The binder, an antibody Fv, covers two stretches of a metal-dependent hydrolase from Eubacteriales. One is largely helical and mixes glutamates with hydrophobic side chains. The other is a loop that offers exposed backbone and leads into an acidic patch at the start of another helix.

Target sequence: MSVEQITGLVLTHHDHDHMGSAAEIKRINPHLKIYASAVEAPYISAHEKPLRLRQAEEMQEILPPEQQDFGKAFCEMLRRVEPVQVDVFLRDEELMDWCGGCRIIATPGHTPGHISLLMEKESIVITGDAFVLEDGKPAIANPQFTLDIEQATESMEKLLSLKAKAYYCYHGGLLV

Starting design: VH: QVQLQESGPGLVKPSQTLSLTCSFSGFSISSHTSSYGWIRQPSGKGLEWLAYISINGTKRYNPSLKSRLTISKDTSKNQVSLKITSVTAADTAVYFCARIIGHVIAYWGQGTLVTVSS VL: DIQMTQSTSSLSASVGDRVTITCRASQRIHNMFAWYQQKPGKAVKLLIYYASTVDSGVPSRFSGSGSGTDYTLTISSLQQEDFATYFCQQHKRTPWTFGQGTKLEIK

The two are predicted to dock like this:
């Protein structure tokens, strides 16, 4: 599949490893539609300073001296994330025509506007960073950087309560 | 220089509402991802976490006091506030505001003593 | 709720001593754990976070260790200004809870 054949790209949130090459793909294929929640959109487009960058800069205040150069380099990497305009805002519980029915599930906590996807026909959840697998078990993604751990825990429990046949986690693989 | 300063009534009568304010200087609370919270310490006793409020307005309360607590953030005044309803002598304590970074209480205020007495 | 226990409420030591203070959680807290120092008339100060990371500006004689349920604060050579009360805290789950405190006094 060439980049010119992609018609849409869904961003679960604005973290650098989940935005990937979205802006480059959009330049190659200007008709590509970028989908994300309205809450995440200002950070994805950089109309507002990304929350992860704000957090990383705040963390510098408590880093020990030997870690300060690493923290500065991390902030610089986050500043280099190329923004992209969100074309379509997704809402909690919205049903999209994708893959025979894809329901948007708000899963805030890791970031405020984080979403996950439920492929209803296949009973498959794409979690994003709503949870990860550690030793084959669900866990909060990167708890030191999760913006609201209690909210993230509630979101993880919400997804698990769906009792889907499979959960594809961005970090840690597949839960069956 | 980042500074947190509590202000409160000093003395409150039983059954009244205790109101506390934390004022921040040197930065805007609207431009940070910090959470803000309150901890108290009765005389000669341990520390008790009361509440926090996050950047997106999510509030968490200690369940032992939940129905009596209200935390709020006023970005226009650069302040965070705590109210405790129906106070008793057990609410006599030093009250600390806190700035929370990465789920760690990174900065504490100096504390303000509130005495509940008739 | 997660209970935090500091079994020693008071500890006497001399300047130059190596001091350890222990804290136990009632369940595993995955290093979501901090140490604080409290002196009369001063703001409470963060010393150690995430179990072993020393906060900016804290003297190198302070260190933290432990995992799971058992955590330790060590002061390698006690100084006059280290006589204070030390509290542990978990931040894995609300309500956030503190140990009862260990008061470190001059012998």
């Amino acid at each position: 599949m060439s980049v010119e054949q992609i018609t849409g790209l869904v961003l679960t949130h604005h973290d650098h490893d989940h935005m990937g090459s979205a802006a480059e793909i959009k330049r190659i294929n200007p008709h590509l539609k970028i989908y994300a929640s309205a809450v995440e959109a200002p950070y994805i487009s950089a109309h507002e300073k990304p929350l992860r960058l704000r957090q990383a800069e705040e963390m510098q205040e408590i880093l020990p001296p030997e870690q300060q150069d690493f923290g500065k380099a991390f902030c610089e990497m986050l500043r280099r994330v190329e923004p992209v305009q969100v074309d379509v805002f997704l809402r909690d519980e919205e049903l999209m025509d994708w893959c025979g029915g894809c329901r948007i599930i708000a899963t805030p906590g890791h970031t405020p506007g984080h979403i996950s996807l439920l492929m209803e026909k296949e009973s498959i959840v794409i979690t994003g960073d709503a949870f990860v697998l550690e030793d084959g078990k669900p866990a909060i993604a990167n708890p030191q950087f999760t913006l609201d751990i209690e909210q993230a825990t509630e979101s993880m429990e919400k997804l698990l309560s769906l009792k889907a046949k499979a959960y594809y986690c961005y970090h840690g693989g597949l839960l069956v | 220089q980042v500074q947190l300063q509590e202000s409160g009534p000093g003395l409150v009568k039983p059954s009244q509402t205790l109101s506390l304010t934390c004022s921040f200087s040197g930065f805007s609370i609207s431009s940070h991802t910090s959470s803000y919270g309150w901890i108290r310490q009765p005389s000669g006793k341990g520390l008790e976490w009361l509440a926090y409020i996050s950047i997106n307005g999510t509030k968490r309360y200690n369940p032992s006091l939940k129905s009596r607590l209200t935390i709020s953030k006023d970005t226009s005044k650069n302040q965070v506030s705590l109210k405790i309803t129906s106070v008793t002598a057990a609410d006599t304590a030093v009250y600390f505001c806190a700035r929370i970074i990465g789920h760690v209480i990174a900065y504490w205020g100096q504390g303000t003593l509130v005495t509940v007495s008739s | 709720d997660i209970q935090m226990t500091q079994s020693t409420s008071s500890l006497s030591a001399s300047v130059g001593d190596r001091v350890t203070i222990t804290c136990r959680a009632s369940q595993r807290i995955h290093n979501m754990f901090a140490w604080y120092q409290q002196k009369p008339g001063k703001a409470v100060k963060l010393l150690i976070y995430y179990a072993s990371t020393v906060d900016s500006g804290v003297p190198s004689r302070f260190s933290g260790s432990g995992s799971g349920t058992d955590y330790t604060l060590t002061i390698s050579s006690l100084q006059q200004e280290d006589f204070a009360t030390y509290f542990c805290q978990q931040h894995k789950r609300t309500p956030w809870t503190f140990g009862q405190g260990t008061k470190l006094e001059i012998k």

All structures and binding outcomes here come from prediction, and none has been measured. Residues are numbered sequentially along each chain, without an antibody numbering scheme. Binder residues are marked VH or VL, and all others belong to the target. Each mutant is made from, and compared with, the baseline, meaning the best design so far.

### Mutant 1: VH T33->I

VH T33, in CDR-H1, rests against target L51, R54 and Q55 and hydrogen-bonds to E58 through both backbone and side chain. After VH T33->I, the predicted interface is plausibly as stable as before, and the baseline stands. Isoleucine keeps the packing and the backbone bond but has no hydroxyl for E58. Its extra nonpolar surface may offset that loss.

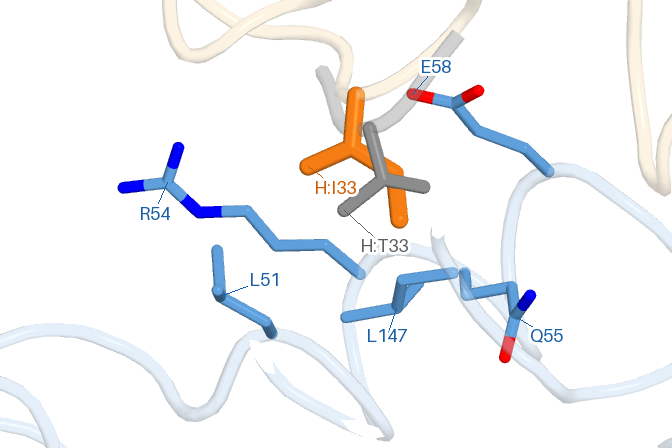
VH T33->I, with the old side chain gray, the new one orange, and target L51, R54, Q55, E58 and L147 blue. Only one of the repeated predictions is pictured each time, with dashes for its possible hydrogen bonds; the text counts only contacts that most of the models share.

### Mutant 2: VL K92->W

VL K92, in CDR-L3, only grazes target I149. The mutation to tryptophan is predicted to enhance affinity, and it joins the baseline. The indole lies against target I140 and I149, a hydrophobic pair that probably suits a broad ring better than a flexible, charged lysine.

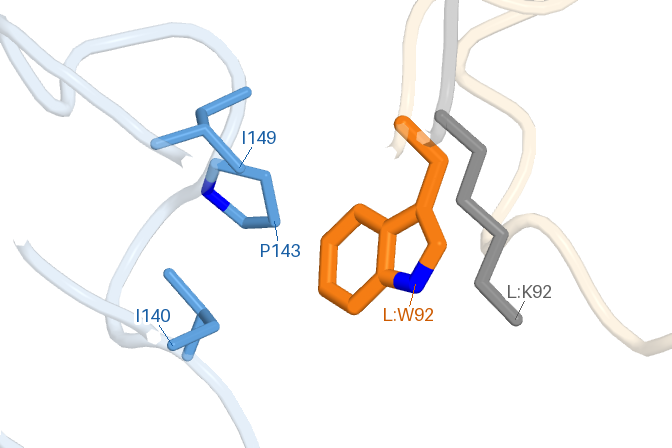
VL K92->W beside target I140, P143 and I149.

### Mutant 3: VH I55->L/H103->M

VH I55, in CDR-H2, just reaches target L51. VH H103, in CDR-H3, hydrogen-bonds to the backbone of target T146 and sits against D148 and I149. The model suggests that the pair leaves affinity far lower than before, so neither mutation is kept. No reliable binding geometry emerges. Methionine cannot reproduce histidine's hydrogen bond, which is a plausible cause, but this mutant does not separate the two changes.

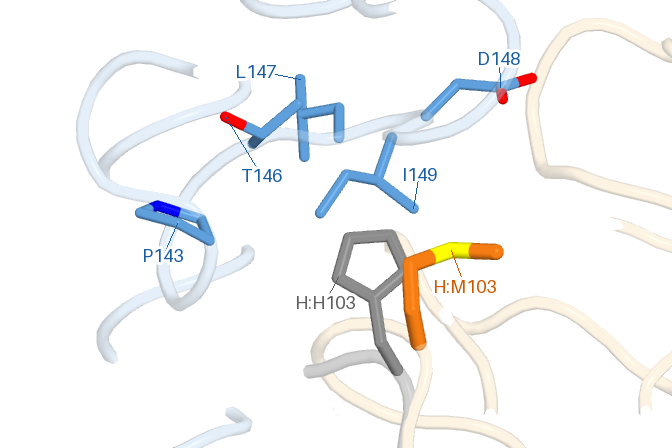
VH H103->M beside target P143, T146, L147, D148 and I149.

### Mutant 4: VH R60->K/VL Y50->T

VH R60, in CDR-H2, lies against target E150 and forms a salt bridge with E154, while VL Y50, in CDR-L2, contacts M59 and Q144. The double mutant is predicted to bind neither more tightly nor more loosely, and it is set aside.

The lysine pairs with target E150, and the threonine hydrogen-bonds to Q144. Elsewhere, VH I101 gains contact with E61 and I62, and VL Y49 with Q144, while VH H103 loses D148 and VL M32 loses I149. With the positive charge preserved, these exchanges may roughly cancel.

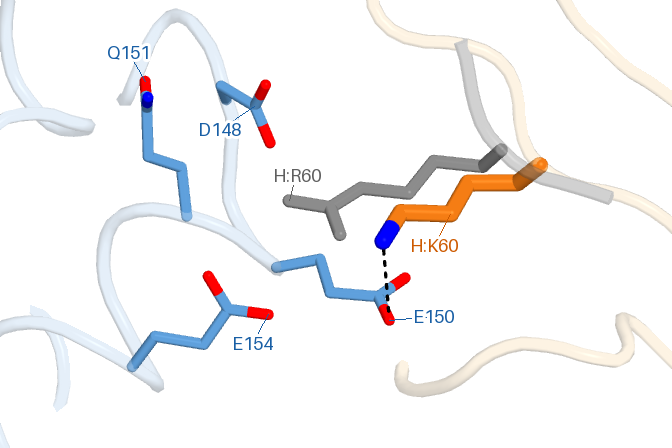
VH R60->K near target D148, E150, Q151 and E154.

### Mutant 5: VH H32->G/G102->S

VH H32, in CDR-H1, leans on target E58, and VH G102, in CDR-H3, lightly brushes M59 and Q144. The modelled interface is plausibly more stable after these mutations, and both are carried forward.

The serine hydrogen-bonds to target Q55 and sits against M59, whereas the new glycine only skims R54 and E58. VH T33 picks up L147 and VH I101 picks up I62, although VH H103 loses D148 and VL M32 loses I149. Serine may fill a small polar gap, and glycine may let its loop settle differently, but neither can take the credit alone.

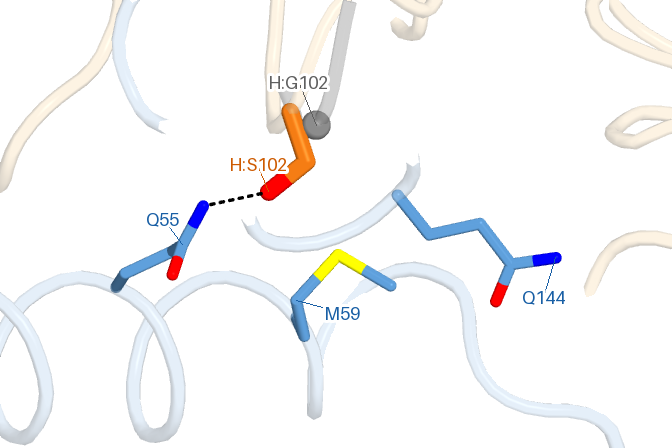
VH G102->S with target Q55, M59 and Q144.

### Mutant 6: VL V54->L

VL V54, in CDR-L2, makes only glancing contact with target I62 and P64. Leucine is predicted to be affinity-neutral, so valine stays. The longer side chain remains at the fringe of I62, L63 and P64, and VH I101 loses its contact with I62. This position probably lies too far out for one more carbon to matter.

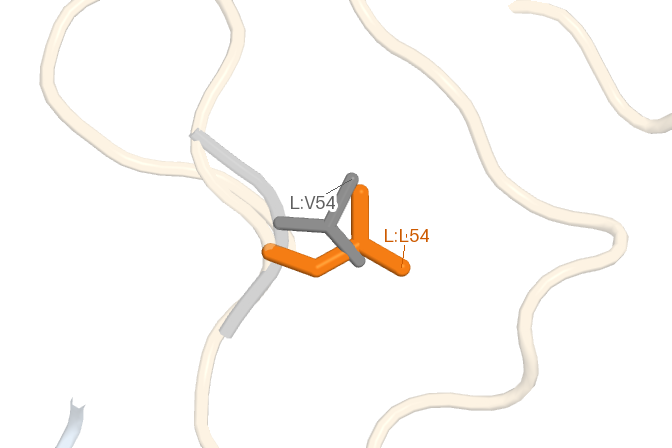
VL V54->L, with no target residue near enough to draw.

### Mutant 7: VH I55->Y

In the current baseline, VH I55 has no consistent contact with the target. The model suggests that tyrosine leaves affinity higher than before, and this mutant becomes the baseline. The ring settles against target L51, although VH I101 loses contact with I62. Tyrosine's greater reach probably lets CDR-H2 cover hydrophobic surface that isoleucine leaves exposed.

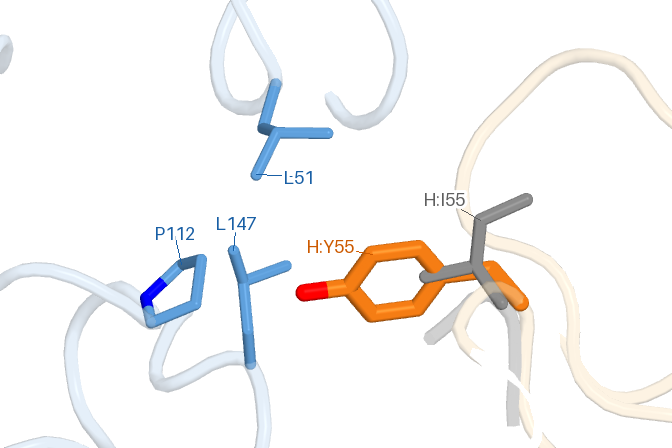
VH I55->Y near target L51, P112 and L147.

### Mutant 8: VH H103->Y

VH H103 hydrogen-bonds to the backbone of target T146 and rests on I149. Tyrosine is predicted to make a far looser binder and is rejected. The complex cannot be placed with confidence, so there are no new contacts to read. Both mutants that replace this histidine fare badly, this one with no accompanying change. Its compact ring likely positions a hydrogen bond in a way that neither tyrosine nor methionine can.

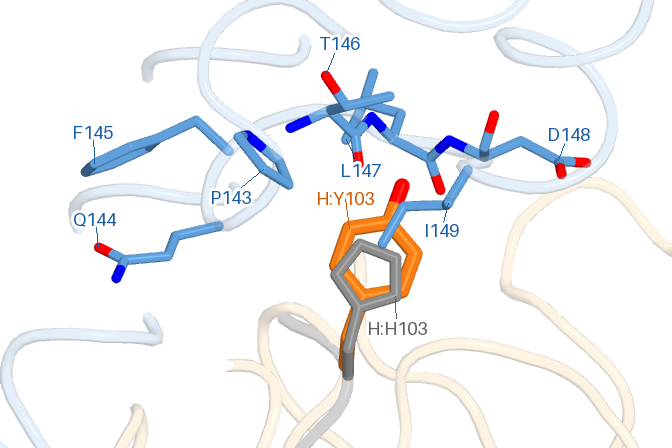
VH H103->Y laid onto the baseline pose, with target P143 through I149.

### Mutant 9: VH R60->T/A106->L

VH R60 now forms a salt bridge with target D148 and lies against E150, while VH A106, in CDR-H3, grazes I62. The predicted interface after both mutations is plausibly far less stable, and the baseline is unchanged. No dependable pose is found. Threonine removes the positive charge that lysine preserved beside the acidic patch, but leucine could also crowd CDR-H3, so the cause remains open.

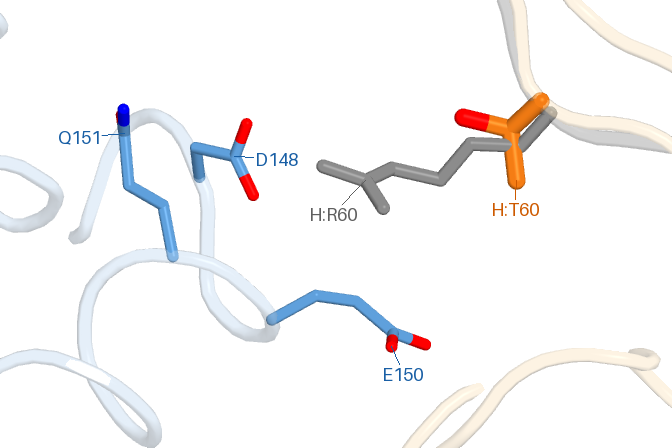
VH R60->T laid onto the baseline pose, with target D148, E150 and Q151.

### Mutant 10: VH T33->Y

VH T33 nestles among target L51, Q55 and L147, with backbone and side chain both hydrogen-bonded to E58. Tyrosine is predicted to reduce affinity sharply, so threonine stays. The model cannot settle on a bound arrangement. Since isoleucine is tolerated here, losing the threonine hydroxyl is an unlikely explanation by itself. More probably, the aromatic ring is too large for the space.

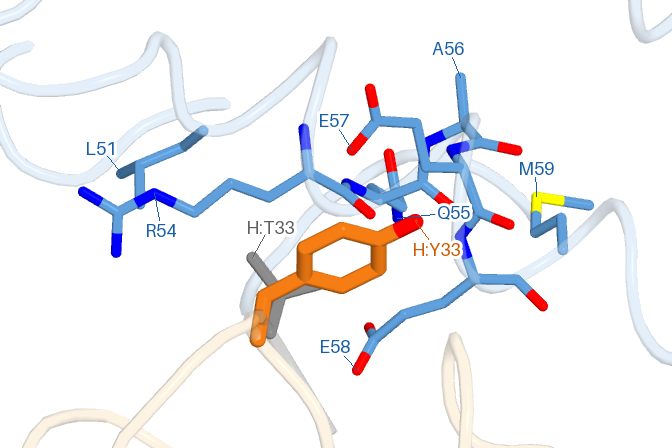
VH T33->Y laid onto the baseline pose, with target L51 and R54 through M59.

### Mutant 11: VH I101->R

VH I101, in CDR-H3, presses against target E58 and M59. The model suggests that arginine leaves affinity much lower than before, and it is dropped.

The arginine lies against target I62 instead, and the binder shifts. VH R99 loses its salt bridge to E61, VH S102 its contact with M59, and VH H103 its bond to T146. New hydrogen bonds from VH G32 to R54 and VH S102 to Q144, and contact between VH H103 and E150, apparently do not compensate. Nearby glutamates make a positive charge look attractive, but this position seems to need compact nonpolar packing.

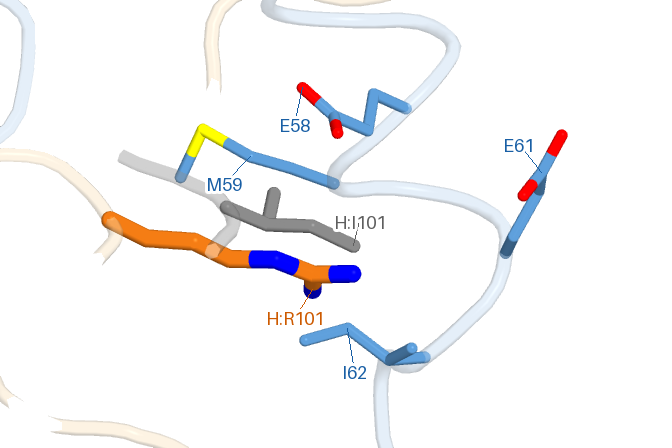
VH I101->R with target E58, M59, E61 and I62.

### Mutant 12: VL S56->I

VL S56, in CDR-L2, touches target I62, and their backbones share a hydrogen bond. With isoleucine, predicted binding is neither tighter nor looser, and serine is retained. Contact with I62 persists while the backbone bond disappears, suggesting that the bond contributes little or that nonpolar contact makes up for it.

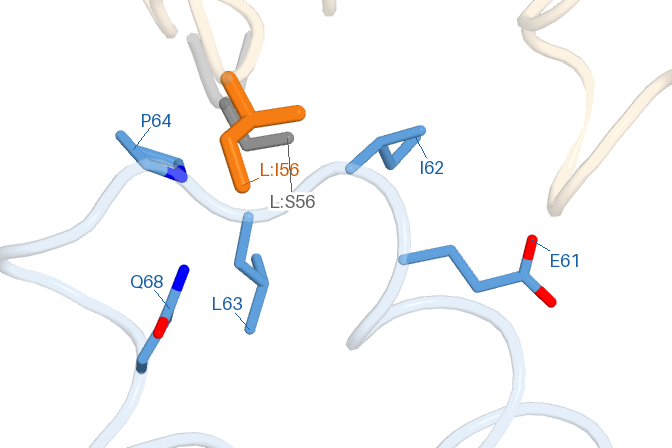
VL S56->I near target E61, I62, L63, P64 and Q68.

### Mutant 13: VL R93->A

VL R93, in CDR-L3, lies against target T153 and hydrogen-bonds to it. With alanine, the modelled interface is plausibly much less stable, and the mutation is discarded. There is no trustworthy pose to inspect. Alanine is presumably too short to reach T153, and losing a positive charge near the acidic patch may add to the cost.

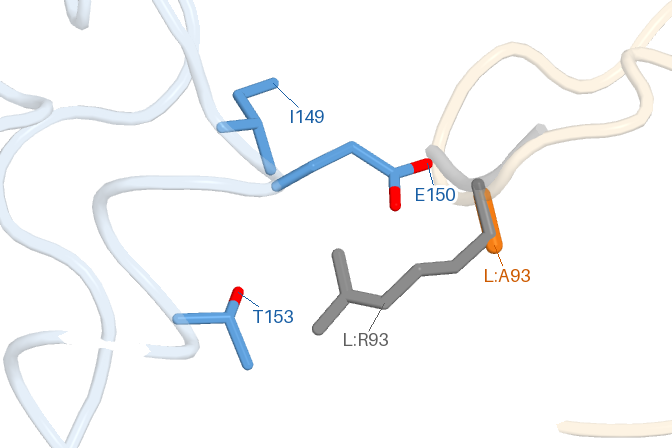
VL R93->A laid onto the baseline pose, with target I149, E150 and T153.

### Mutant 14: VH S102->V

VH S102 hydrogen-bonds to target Q55 and contacts M59. Valine is predicted to be affinity-reducing, so serine remains. Valine touches both residues but cannot make the side-chain hydrogen bond, and neighbouring VH I101 loses contact with M59. A small hydroxyl-bearing side chain appears to fit better here than a branched nonpolar one.

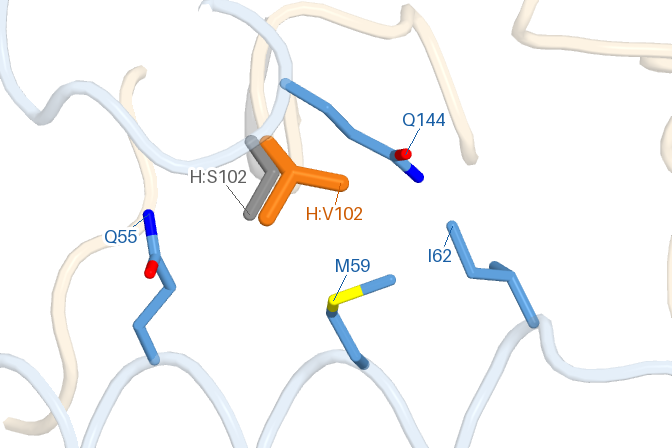
VH S102->V with target Q55, M59, I62 and Q144.

### Mutant 15: VL S56->R

VL S56 still rests on target I62 with its backbone hydrogen bond in place. The model suggests that arginine leaves affinity where it was, and the baseline holds. Arginine hydrogen-bonds to the backbones of target Q60 and E61 and lies along E61. Serine, isoleucine and arginine all fare alike, which suggests a permissive position where one set of contacts can replace another.

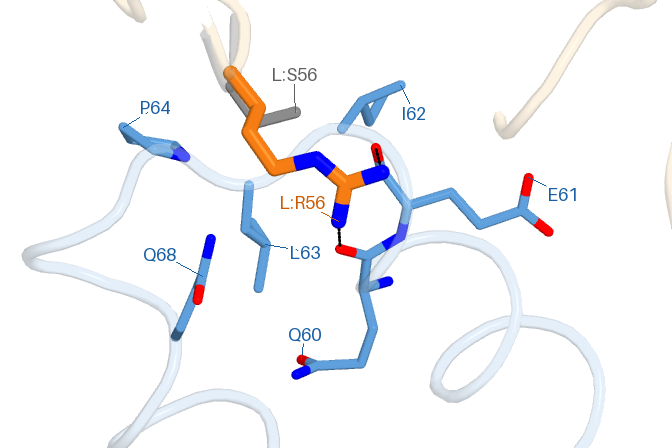
VL S56->R near target Q60 through P64 and Q68.

### The final design and what the target wants

The best design overall is mutant 7, which carries VH H32->G/I55->Y/G102->S and VL K92->W. It is predicted to bind far better than the starting design, and its interface is modelled with confidence.

Final design: VH: QVQLQESGPGLVKPSQTLSLTCSFSGFSISSGTSSYGWIRQPSGKGLEWLAYISYNGTKRYNPSLKSRLTISKDTSKNQVSLKITSVTAADTAVYFCARIISHVIAYWGQGTLVTVSS VL: DIQMTQSTSSLSASVGDRVTITCRASQRIHNMFAWYQQKPGKAVKLLIYYASTVDSGVPSRFSGSGSGTDYTLTISSLQQEDFATYFCQQHWRTPWTFGQGTKLEIK

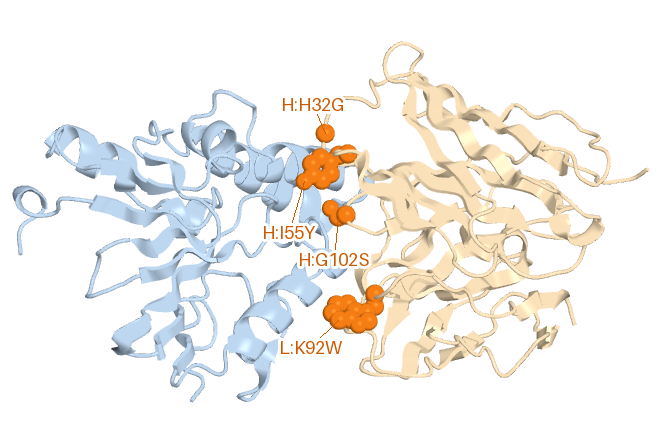
The whole final complex, with the target pale blue, the binder pale orange and the side chains that differ from the start as orange spheres.

Along the target's helical stretch, the predictions favor polar partners for the glutamates, surrounded by close packing. VH T33 and VH S34 hydrogen-bond to E58, VH R99 forms salt bridges with E58 and E61, VH Y107 bonds to E61, and VL Y49 holds I62. Of these, only VH 33 is varied, and it accepts threonine or isoleucine. Nearby, the preferred side chains are a compact hydrophobe at VH 101, a small hydroxyl for Q55 at VH 102, and an aromatic ring that reaches L51 at VH 55.

Along the loop and acidic patch, the predictions favor histidine at VH 103 for the T146 backbone, tryptophan at VL 92 over I140, P143 and I149, and arginine at VL 93 for T153, with VL T94 bonding to E150. A positive residue at VH 60 also appears useful, though that evidence comes only from double mutants.

The changes tried at VL 54 and VL 56 make little predicted difference. Those to avoid, according to the predictions, are a bulky ring at VH 33, a long charged side chain at VH 101, a branched hydrophobe at VH 102, replacement of VH H103 and truncation of VL R93.